Engineer: The target is the bacterial protein-export protein SecB: MSDTPASPNNAAGPAGANPQNPPSLTVLAQYVKDLSFENPRAPEVYQANEAPKIDVNVDVQGRQLHTDQYEIELSVAARANQGDSAEVMFVTEATYAGIFEIKNVPKEQLEMLMLVECPRLLFPFMRQIVADATRNGNFPPLMLEPIDFMGIYIANAQRKAAAAANPQTEPAS

The starting nanobody is: QVQLVESGGGLVQVGGSLRLSCVVSGSDFSKYVLGWYRQAPGKRREMVADIFRLGAMFYAGSVKGRFTISRDNAKKTSYLQMNNVKPEDTGVYYCRLYRSSDYWGQGTQVTVSS

Predicted starting complex, target first:
Amino acid sequence: MSDTPASPNNAAGPAGANPQNPPSLTVLAQYVKDLSFENPRAPEVYQANEAPKIDVNVDVQGRQLHTDQYEIELSVAARANQGDSAEVMFVTEATYAGIFEIKNVPKEQLEMLMLVECPRLLFPFMRQIVADATRNGNFPPLMLEPIDFMGIYIANAQRKAAAAANPQTEPAS
Amino acid sequence: QVQLVESGGGLVQVGGSLRLSCVVSGSDFSKYVLGWYRQAPGKRREMVADIFRLGAMFYAGSVKGRFTISRDNAKKTSYLQMNNVKPEDTGVYYCRLYRSSDYWGQGTQVTVSS
Repeated sequence: MSDTPASPNNAAGPAGANPQNPPSLTVLAQYVKDLSFENPRAPEVYQANEAPKIDVNVDVQGRQLHTDQYEIELSVAARANQGDSAEVMFVTEATYAGIFEIKNVPKEQLEMLMLVECPRLLFPFMRQIVADATRNGNFPPLMLEPIDFMGIYIANAQRKAAAAANPQTEPAS
Repeated sequence: QVQLVESGGGLVQVGGSLRLSCVVSGSDFSKYVLGWYRQAPGKRREMVADIFRLGAMFYAGSVKGRFTISRDNAKKTSYLQMNNVKPEDTGVYYCRLYRSSDYWGQGTQVTVSS
């Protein structure tokens, strides 16, 4: 006689899992859509004594192309000032995108995969693009810090909810 | 010949609103970063806001949430909407247009009074 608990061969799989249709995320293509670097004070800027102050703006956009296929765009803009002055040292903008196939994912998770996980996968390439652009401008390479894409997603959702609740920036009609 | 003409400056009461405009002629406007800068007497010129070619926006911490920069490429115009103004917003406001070249307007005075 066996005192062993019920065999692990019993029972249906866990709720929400489907072994025949597992969730998946596949990168089908990646590409630069736009890249610019402006160095308007070259070469005089290289005589600057003050450390640069750098501001970075990050945006993520997604759109559906076909069934289960989405384009995700990661856009980064960076602005470097000469110390506390108004004098810009460089500006750069880049949009790096990918086509992702996302299958067998609940609709509630789809937007987060598109706007959080996909840009995480694109980010290392964007970091290198920005670093190369700034290095080729004869500045120390700008190495973007890790980006909290979940934080951006949540903040944008909160702004969207707040705008819907208070639509009254005076549209003068 | 590139020209930048600011307008909309003047006297505004604390808590009020003012909209600055900068009309640009003689350039391929859509390719430039547009900025608004300000200078109070005895202080360095400081950035207020920039809007990049593809729409990314940067604001000084002191104006974030109160001021909005925008661009209208069809009208070759940059706007600075100033809401809930404070006395420290007083100064001369300059429009800036830059890329490989760097252009400044003549400035427009904004005075915030109580």

Where do they meet?

Analyst: Mostly along SecB's strands, where its Arg79 and hydrophobic Ala77 and Val91 lie among its acidic Asp34, Glu38 and Glu93. The nanobody uses CDR2, CDR3 and some framework. Numbering is sequential along each chain, not by an antibody scheme. All structures and outcomes here are computed predictions, not measurements.

Engineer: What does D50Y+A56W+Y98W do to the nanobody?

Analyst: Predicted affinity falls sharply. In CDR2, Asp50 loses the charge that pairs with SecB's Arg79, and Ala56, against SecB's Asn57, becomes bulky. CDR3's Tyr98 also grows. Crowding is plausible, but no reliable pose emerges to show it.

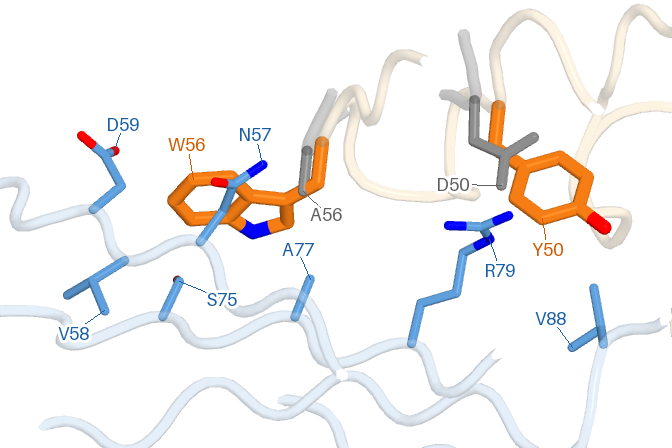
A56W and D50Y near SecB's Asn57 and Arg79, with old side chains gray, new ones orange and target residues blue. Here and below, any dashes link polar atoms that lie close in one sampled model; the text counts only contacts that most of the models share.

Engineer: And D50N+S100E?

Analyst: This mutant scores far below the start and cannot be placed confidently. Asn50 keeps aspartate's shape without its charge, while Glu100 adds an acid where CDR3's backbone bonds to SecB's Glu38. Either could hurt.

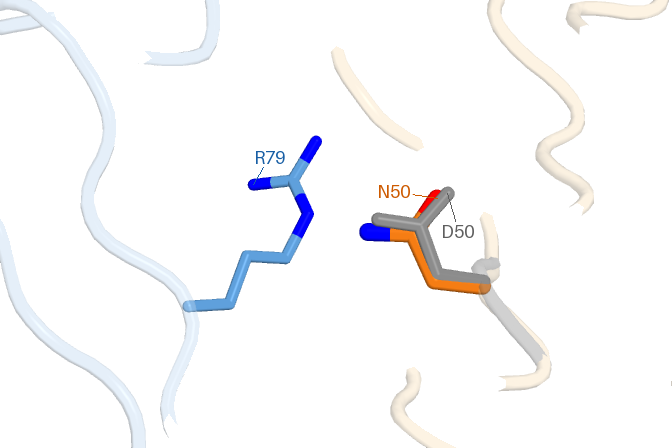
D50N, laid onto the earlier design's pose, beside SecB's Arg79.

Engineer: What about D50W+F52S+S100A?

Analyst: It is a much poorer predicted binder, with no dependable pose. Besides the Asp50 charge, it removes CDR2's Phe52 ring, which lies across SecB's Ala77, Ala78, Arg79, Val91 and Glu93. Serine probably cannot cover that patch.

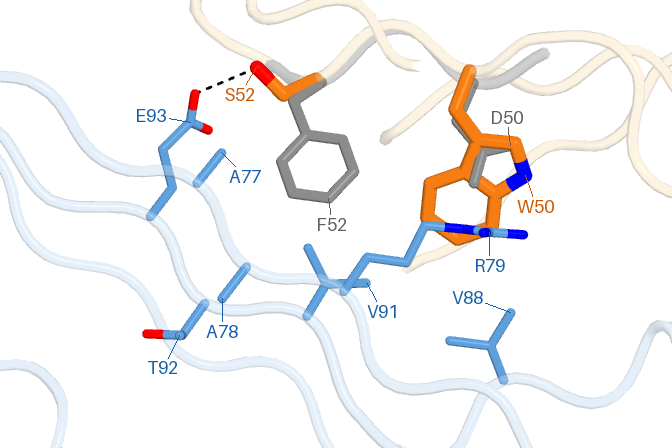
F52S and D50W near SecB's Ala77, Arg79 and Val91.

Engineer: How does F52W+Y98D fare?

Analyst: Predicted affinity falls. Asp98 trades packing against SecB's Val88 and Val91 for a salt bridge to its Arg41. The pose shifts: Trp52 meets SecB's Glu38, Val88 and Val91, and binder Arg53 loses its bridges to SecB's Asp34 and Glu93.

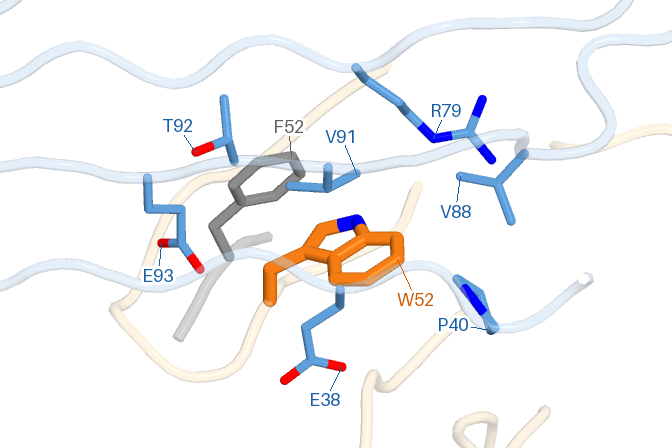
F52W among SecB's Glu38, Val88 and Val91.

Engineer: And F52I+Y98N?

Analyst: Expect a far weaker binder. Both aromatic rings touching SecB's Val91 are gone, and the smaller replacements may lack their reach, though the placement is too uncertain to tell.

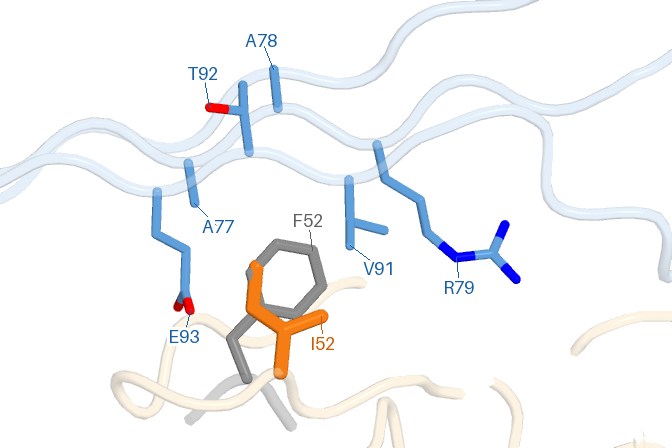
F52I beside SecB's Ala77, Arg79 and Val91.

Engineer: What happens with L54E+R96D?

Analyst: Predicted affinity rises, making this the working design. In CDR3, Arg96 sits near SecB's like-charged Arg79, whereas Asp96 pairs with SecB's Arg41. CDR2's Glu54 keeps the backbone bond to SecB's Glu93 but approaches its acidic Asp34. Position 96 looks the likelier help, though neither mutation is isolated.

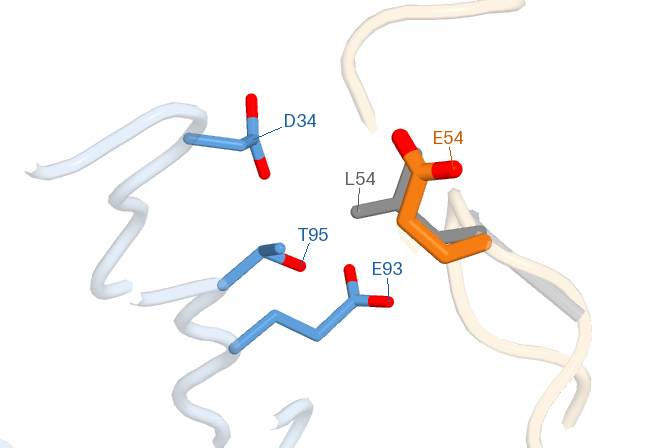
L54E near SecB's Asp34, Glu93 and Thr95.

Engineer: From there, R53K+E54R?

Analyst: It is a better predicted binder, and both mutations carry forward. Lys53 keeps the bridge to SecB's Asp34 but not the one to its Glu93. Arg54 replaces a like-charge encounter with a salt bridge to SecB's Glu73 and a hydrogen bond to its Thr95. Positive charge seems to suit this acidic area.

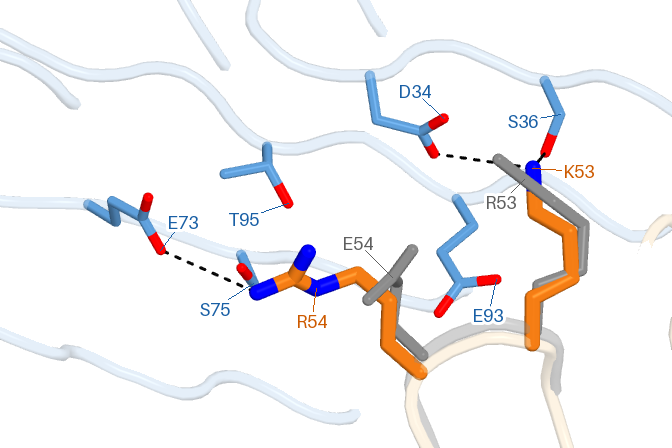
R53K and E54R with SecB's Asp34, Glu73, Glu93 and Thr95.

Engineer: What about F52Y+Y98F?

Analyst: It scores far below the working design, without a trustworthy pose. Tyr52 may force a hydroxyl into a snug site, while Phe98 lacks the one that can hydrogen-bond to SecB's Arg79, as Tyr98 now does.

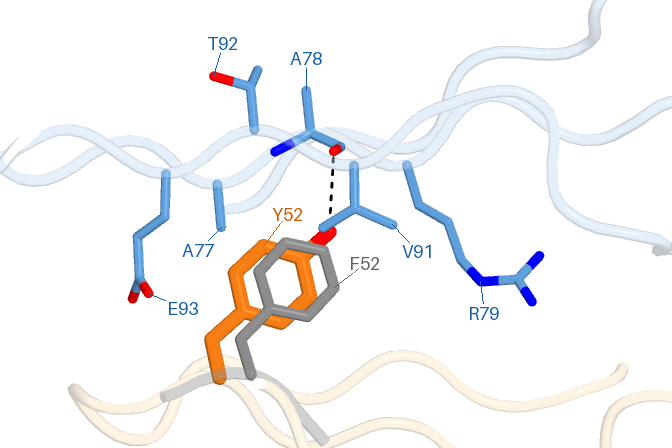
F52Y near SecB's Arg79, Val91 and Glu93.

Engineer: And F52L+D96F?

Analyst: Binding is expected to be weaker. Of the SecB patch under Phe52, leucine reaches only Glu93. Phe96 exchanges the bridge to SecB's Arg41 for contact with its Val88.

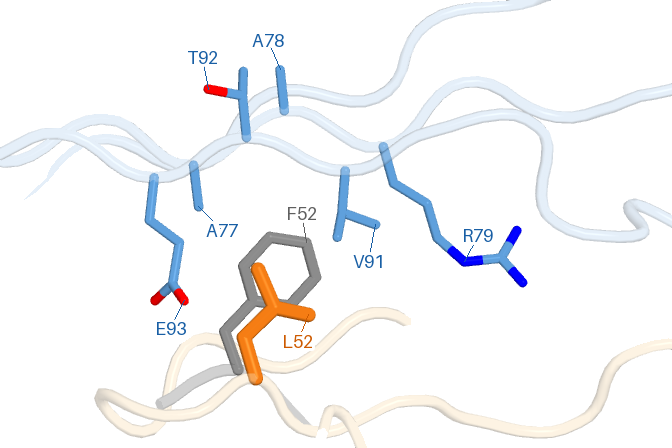
F52L beside SecB's Ala77, Val91 and Glu93.

Engineer: How about V33W+A56Y?

Analyst: Predicted affinity drops steeply. CDR1's Val33 rests against SecB's Val91, and binder Ala56 against SecB's Asn57. Large rings may not fit these spaces, but there is no settled pose to check.

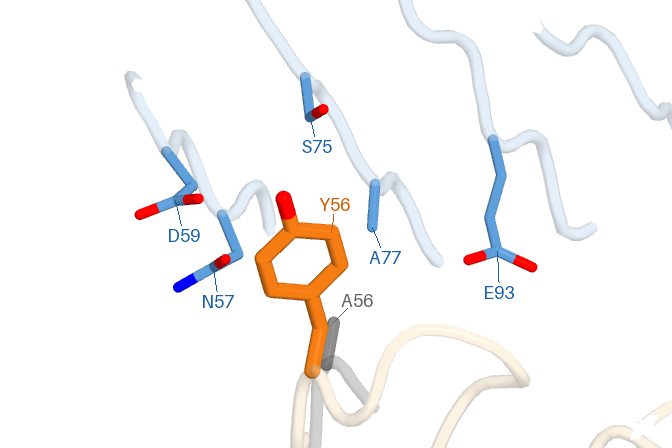
A56Y near SecB's Asn57, Ser75 and Ala77.

Engineer: What does D96E+Y98R do?

Analyst: It gives a much poorer predicted binder. Glu96 keeps the charge yet loses the bridge to SecB's Arg41. Arg98 gives up SecB's Val91 and puts positive charge beside its Arg79, probably turning a hydrogen bond into repulsion.

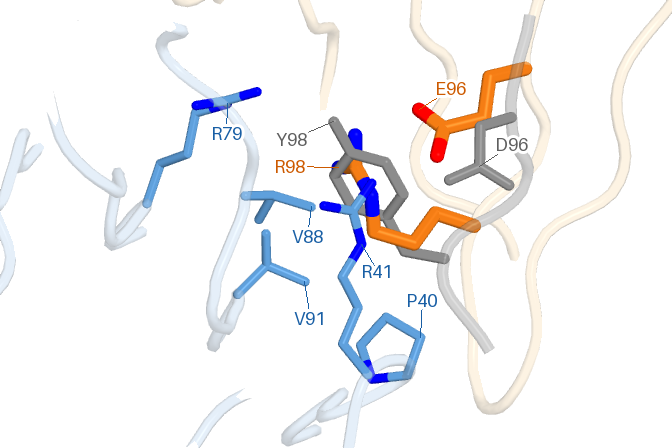
Y98R and D96E with SecB's Arg41, Arg79 and Val88.

Engineer: And M57T+D96R+D102G?

Analyst: This mutant scores above the working design and replaces it. The contacts don't explain why. Binder positions 57 and 102 have no lasting contact before or after, and the restored Arg96 abandons SecB's Arg41, only grazing its Pro40 and Val88. Binder Ser100 does regain a backbone bond to SecB's Glu38.

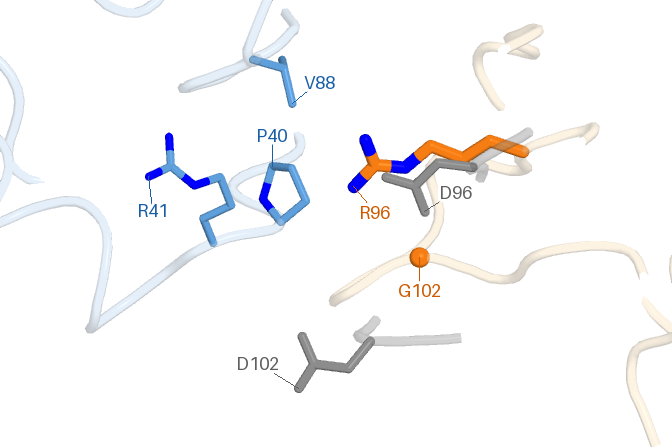
D96R and D102G with SecB's Pro40, Arg41 and Val88.

Engineer: What about F52L+S100F?

Analyst: Predicted affinity falls. Leu52 again touches only SecB's Glu93, suggesting the flat ring matters. Phe100 loses the backbone bond to SecB's Glu38 and merely brushes its Pro40.

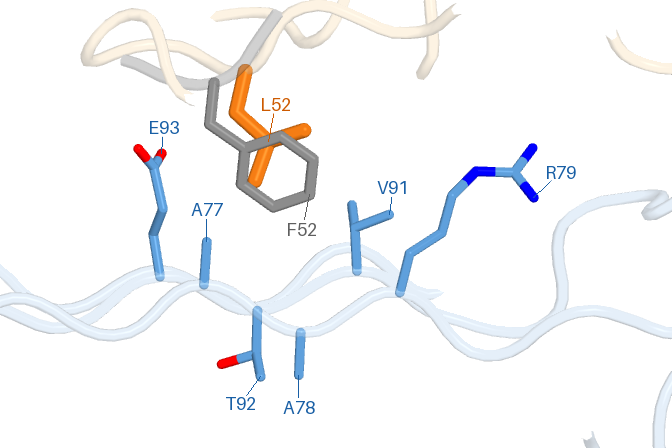
F52L near SecB's Arg79, Val91 and Glu93.

Engineer: How does R54H+A56V+Y98L fare?

Analyst: It is expected to be a far weaker binder. His54 loses arginine's bonds to SecB's Glu73, Ser75, Glu93 and Thr95. Leu98 still meets SecB's valines but cannot hydrogen-bond to its Arg79. Val56 adds contact with SecB's Ala77, apparently too little to compensate.

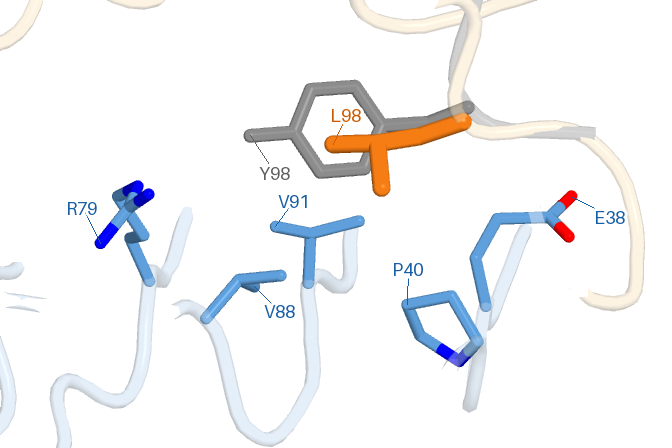
Y98L among SecB's Pro40, Arg79, Val88 and Val91.

Engineer: And Y32W+R54K+A56N?

Analyst: It scores below the working design. CDR1's Trp32 gains packing against SecB's Glu38, and binder Asn56 against SecB's Ala77. Lys54 keeps the bridge to SecB's Glu73 but loses the bonds to its Ser75 and Thr95, so arginine's branched tip may offer more than charge.

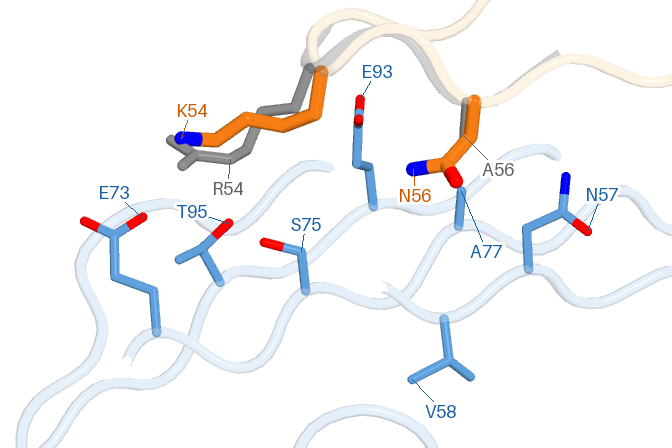
R54K and A56N near SecB's Asn57, Glu73, Ser75 and Thr95.

Engineer: What happens with D50G+F52I+Y98F?

Analyst: Predicted affinity plunges, leaving no credible pose. The acid, ring and hydroxyl removed all engage SecB's Arg79, so the grip on that residue probably fails.

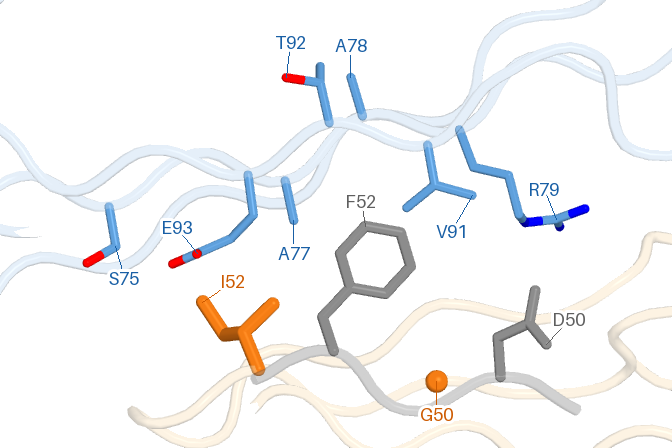
F52I and D50G beside SecB's Ala77, Arg79 and Val91.

Engineer: How about A56G+F58P?

Analyst: That is a far poorer predicted binder, of uncertain placement. CDR2's Phe58 spans SecB's Asp55, Val56, Asn57, Ala77 and Arg79. Proline is unlikely to match that reach, and either mutation could disturb the backbone.

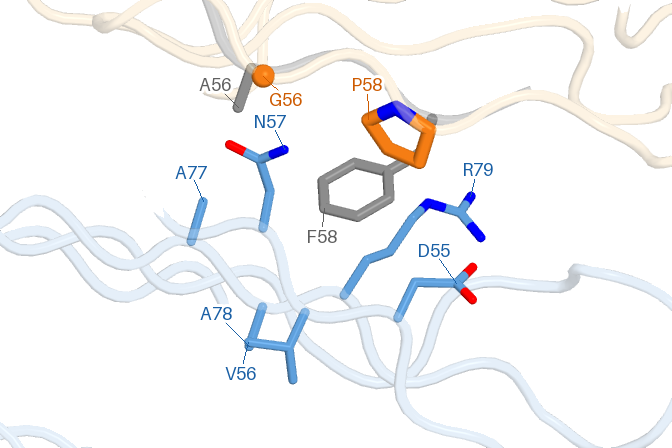
F58P and A56G near SecB's Asp55, Asn57 and Arg79.

Engineer: And K53L+S101T?

Analyst: Expect weaker binding. Leu53 keeps the backbone bond to SecB's Glu93 but loses the polar links to its Asp34 and Ser36. That is the likelier cause, since CDR3's position 101 only skims SecB's Pro40 either way.

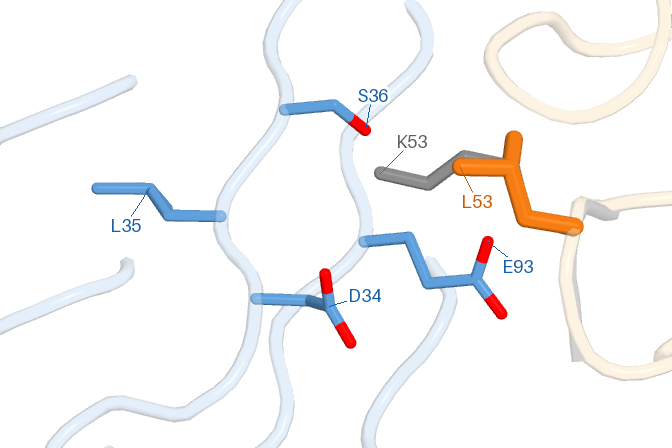
K53L with SecB's Asp34, Ser36 and Glu93.

Engineer: Which design comes out best?

Analyst: The one carrying R53K+L54R+M57T+D102G relative to the start, with position 96 back at arginine. It is a far better predicted binder, with a confidently modelled interface: QVQLVESGGGLVQVGGSLRLSCVVSGSDFSKYVLGWYRQAPGKRREMVADIFKRGATFYAGSVKGRFTISRDNAKKTSYLQMNNVKPEDTGVYYCRLYRSSGYWGQGTQVTVSS

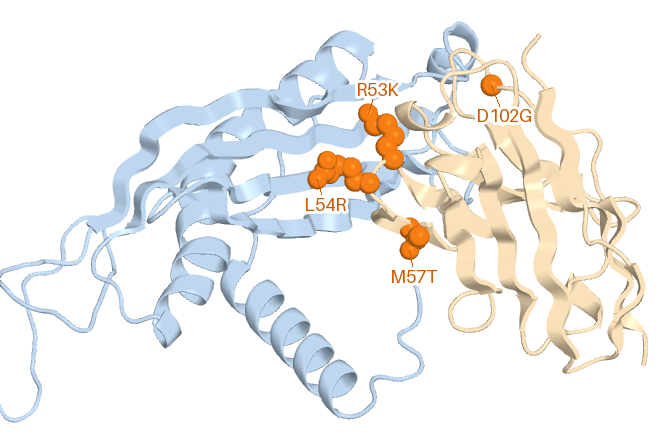
The final complex, with SecB pale blue, the nanobody pale orange and side chains that differ from the start as orange spheres.

Engineer: So what does SecB want from a binder?

Analyst: Every mutant combines mutations, so individual roles are inferred. The predictions favor surrounding SecB's Arg79 and its hydrophobic neighbours with the binder's acidic Asp50, flat Phe52 and Phe58, and hydroxyl-bearing Tyr98. They also favor positive side chains facing the acids: binder Lys53 toward SecB's Asp34, and binder Arg54 toward SecB's Glu73, Ser75 and Thr95.

They disfavor removing the binder's charge at 50 or 53, replacing those aromatic residues even with close relatives, and putting large rings at 33 or 56. A salt bridge from binder position 96 appears dispensable.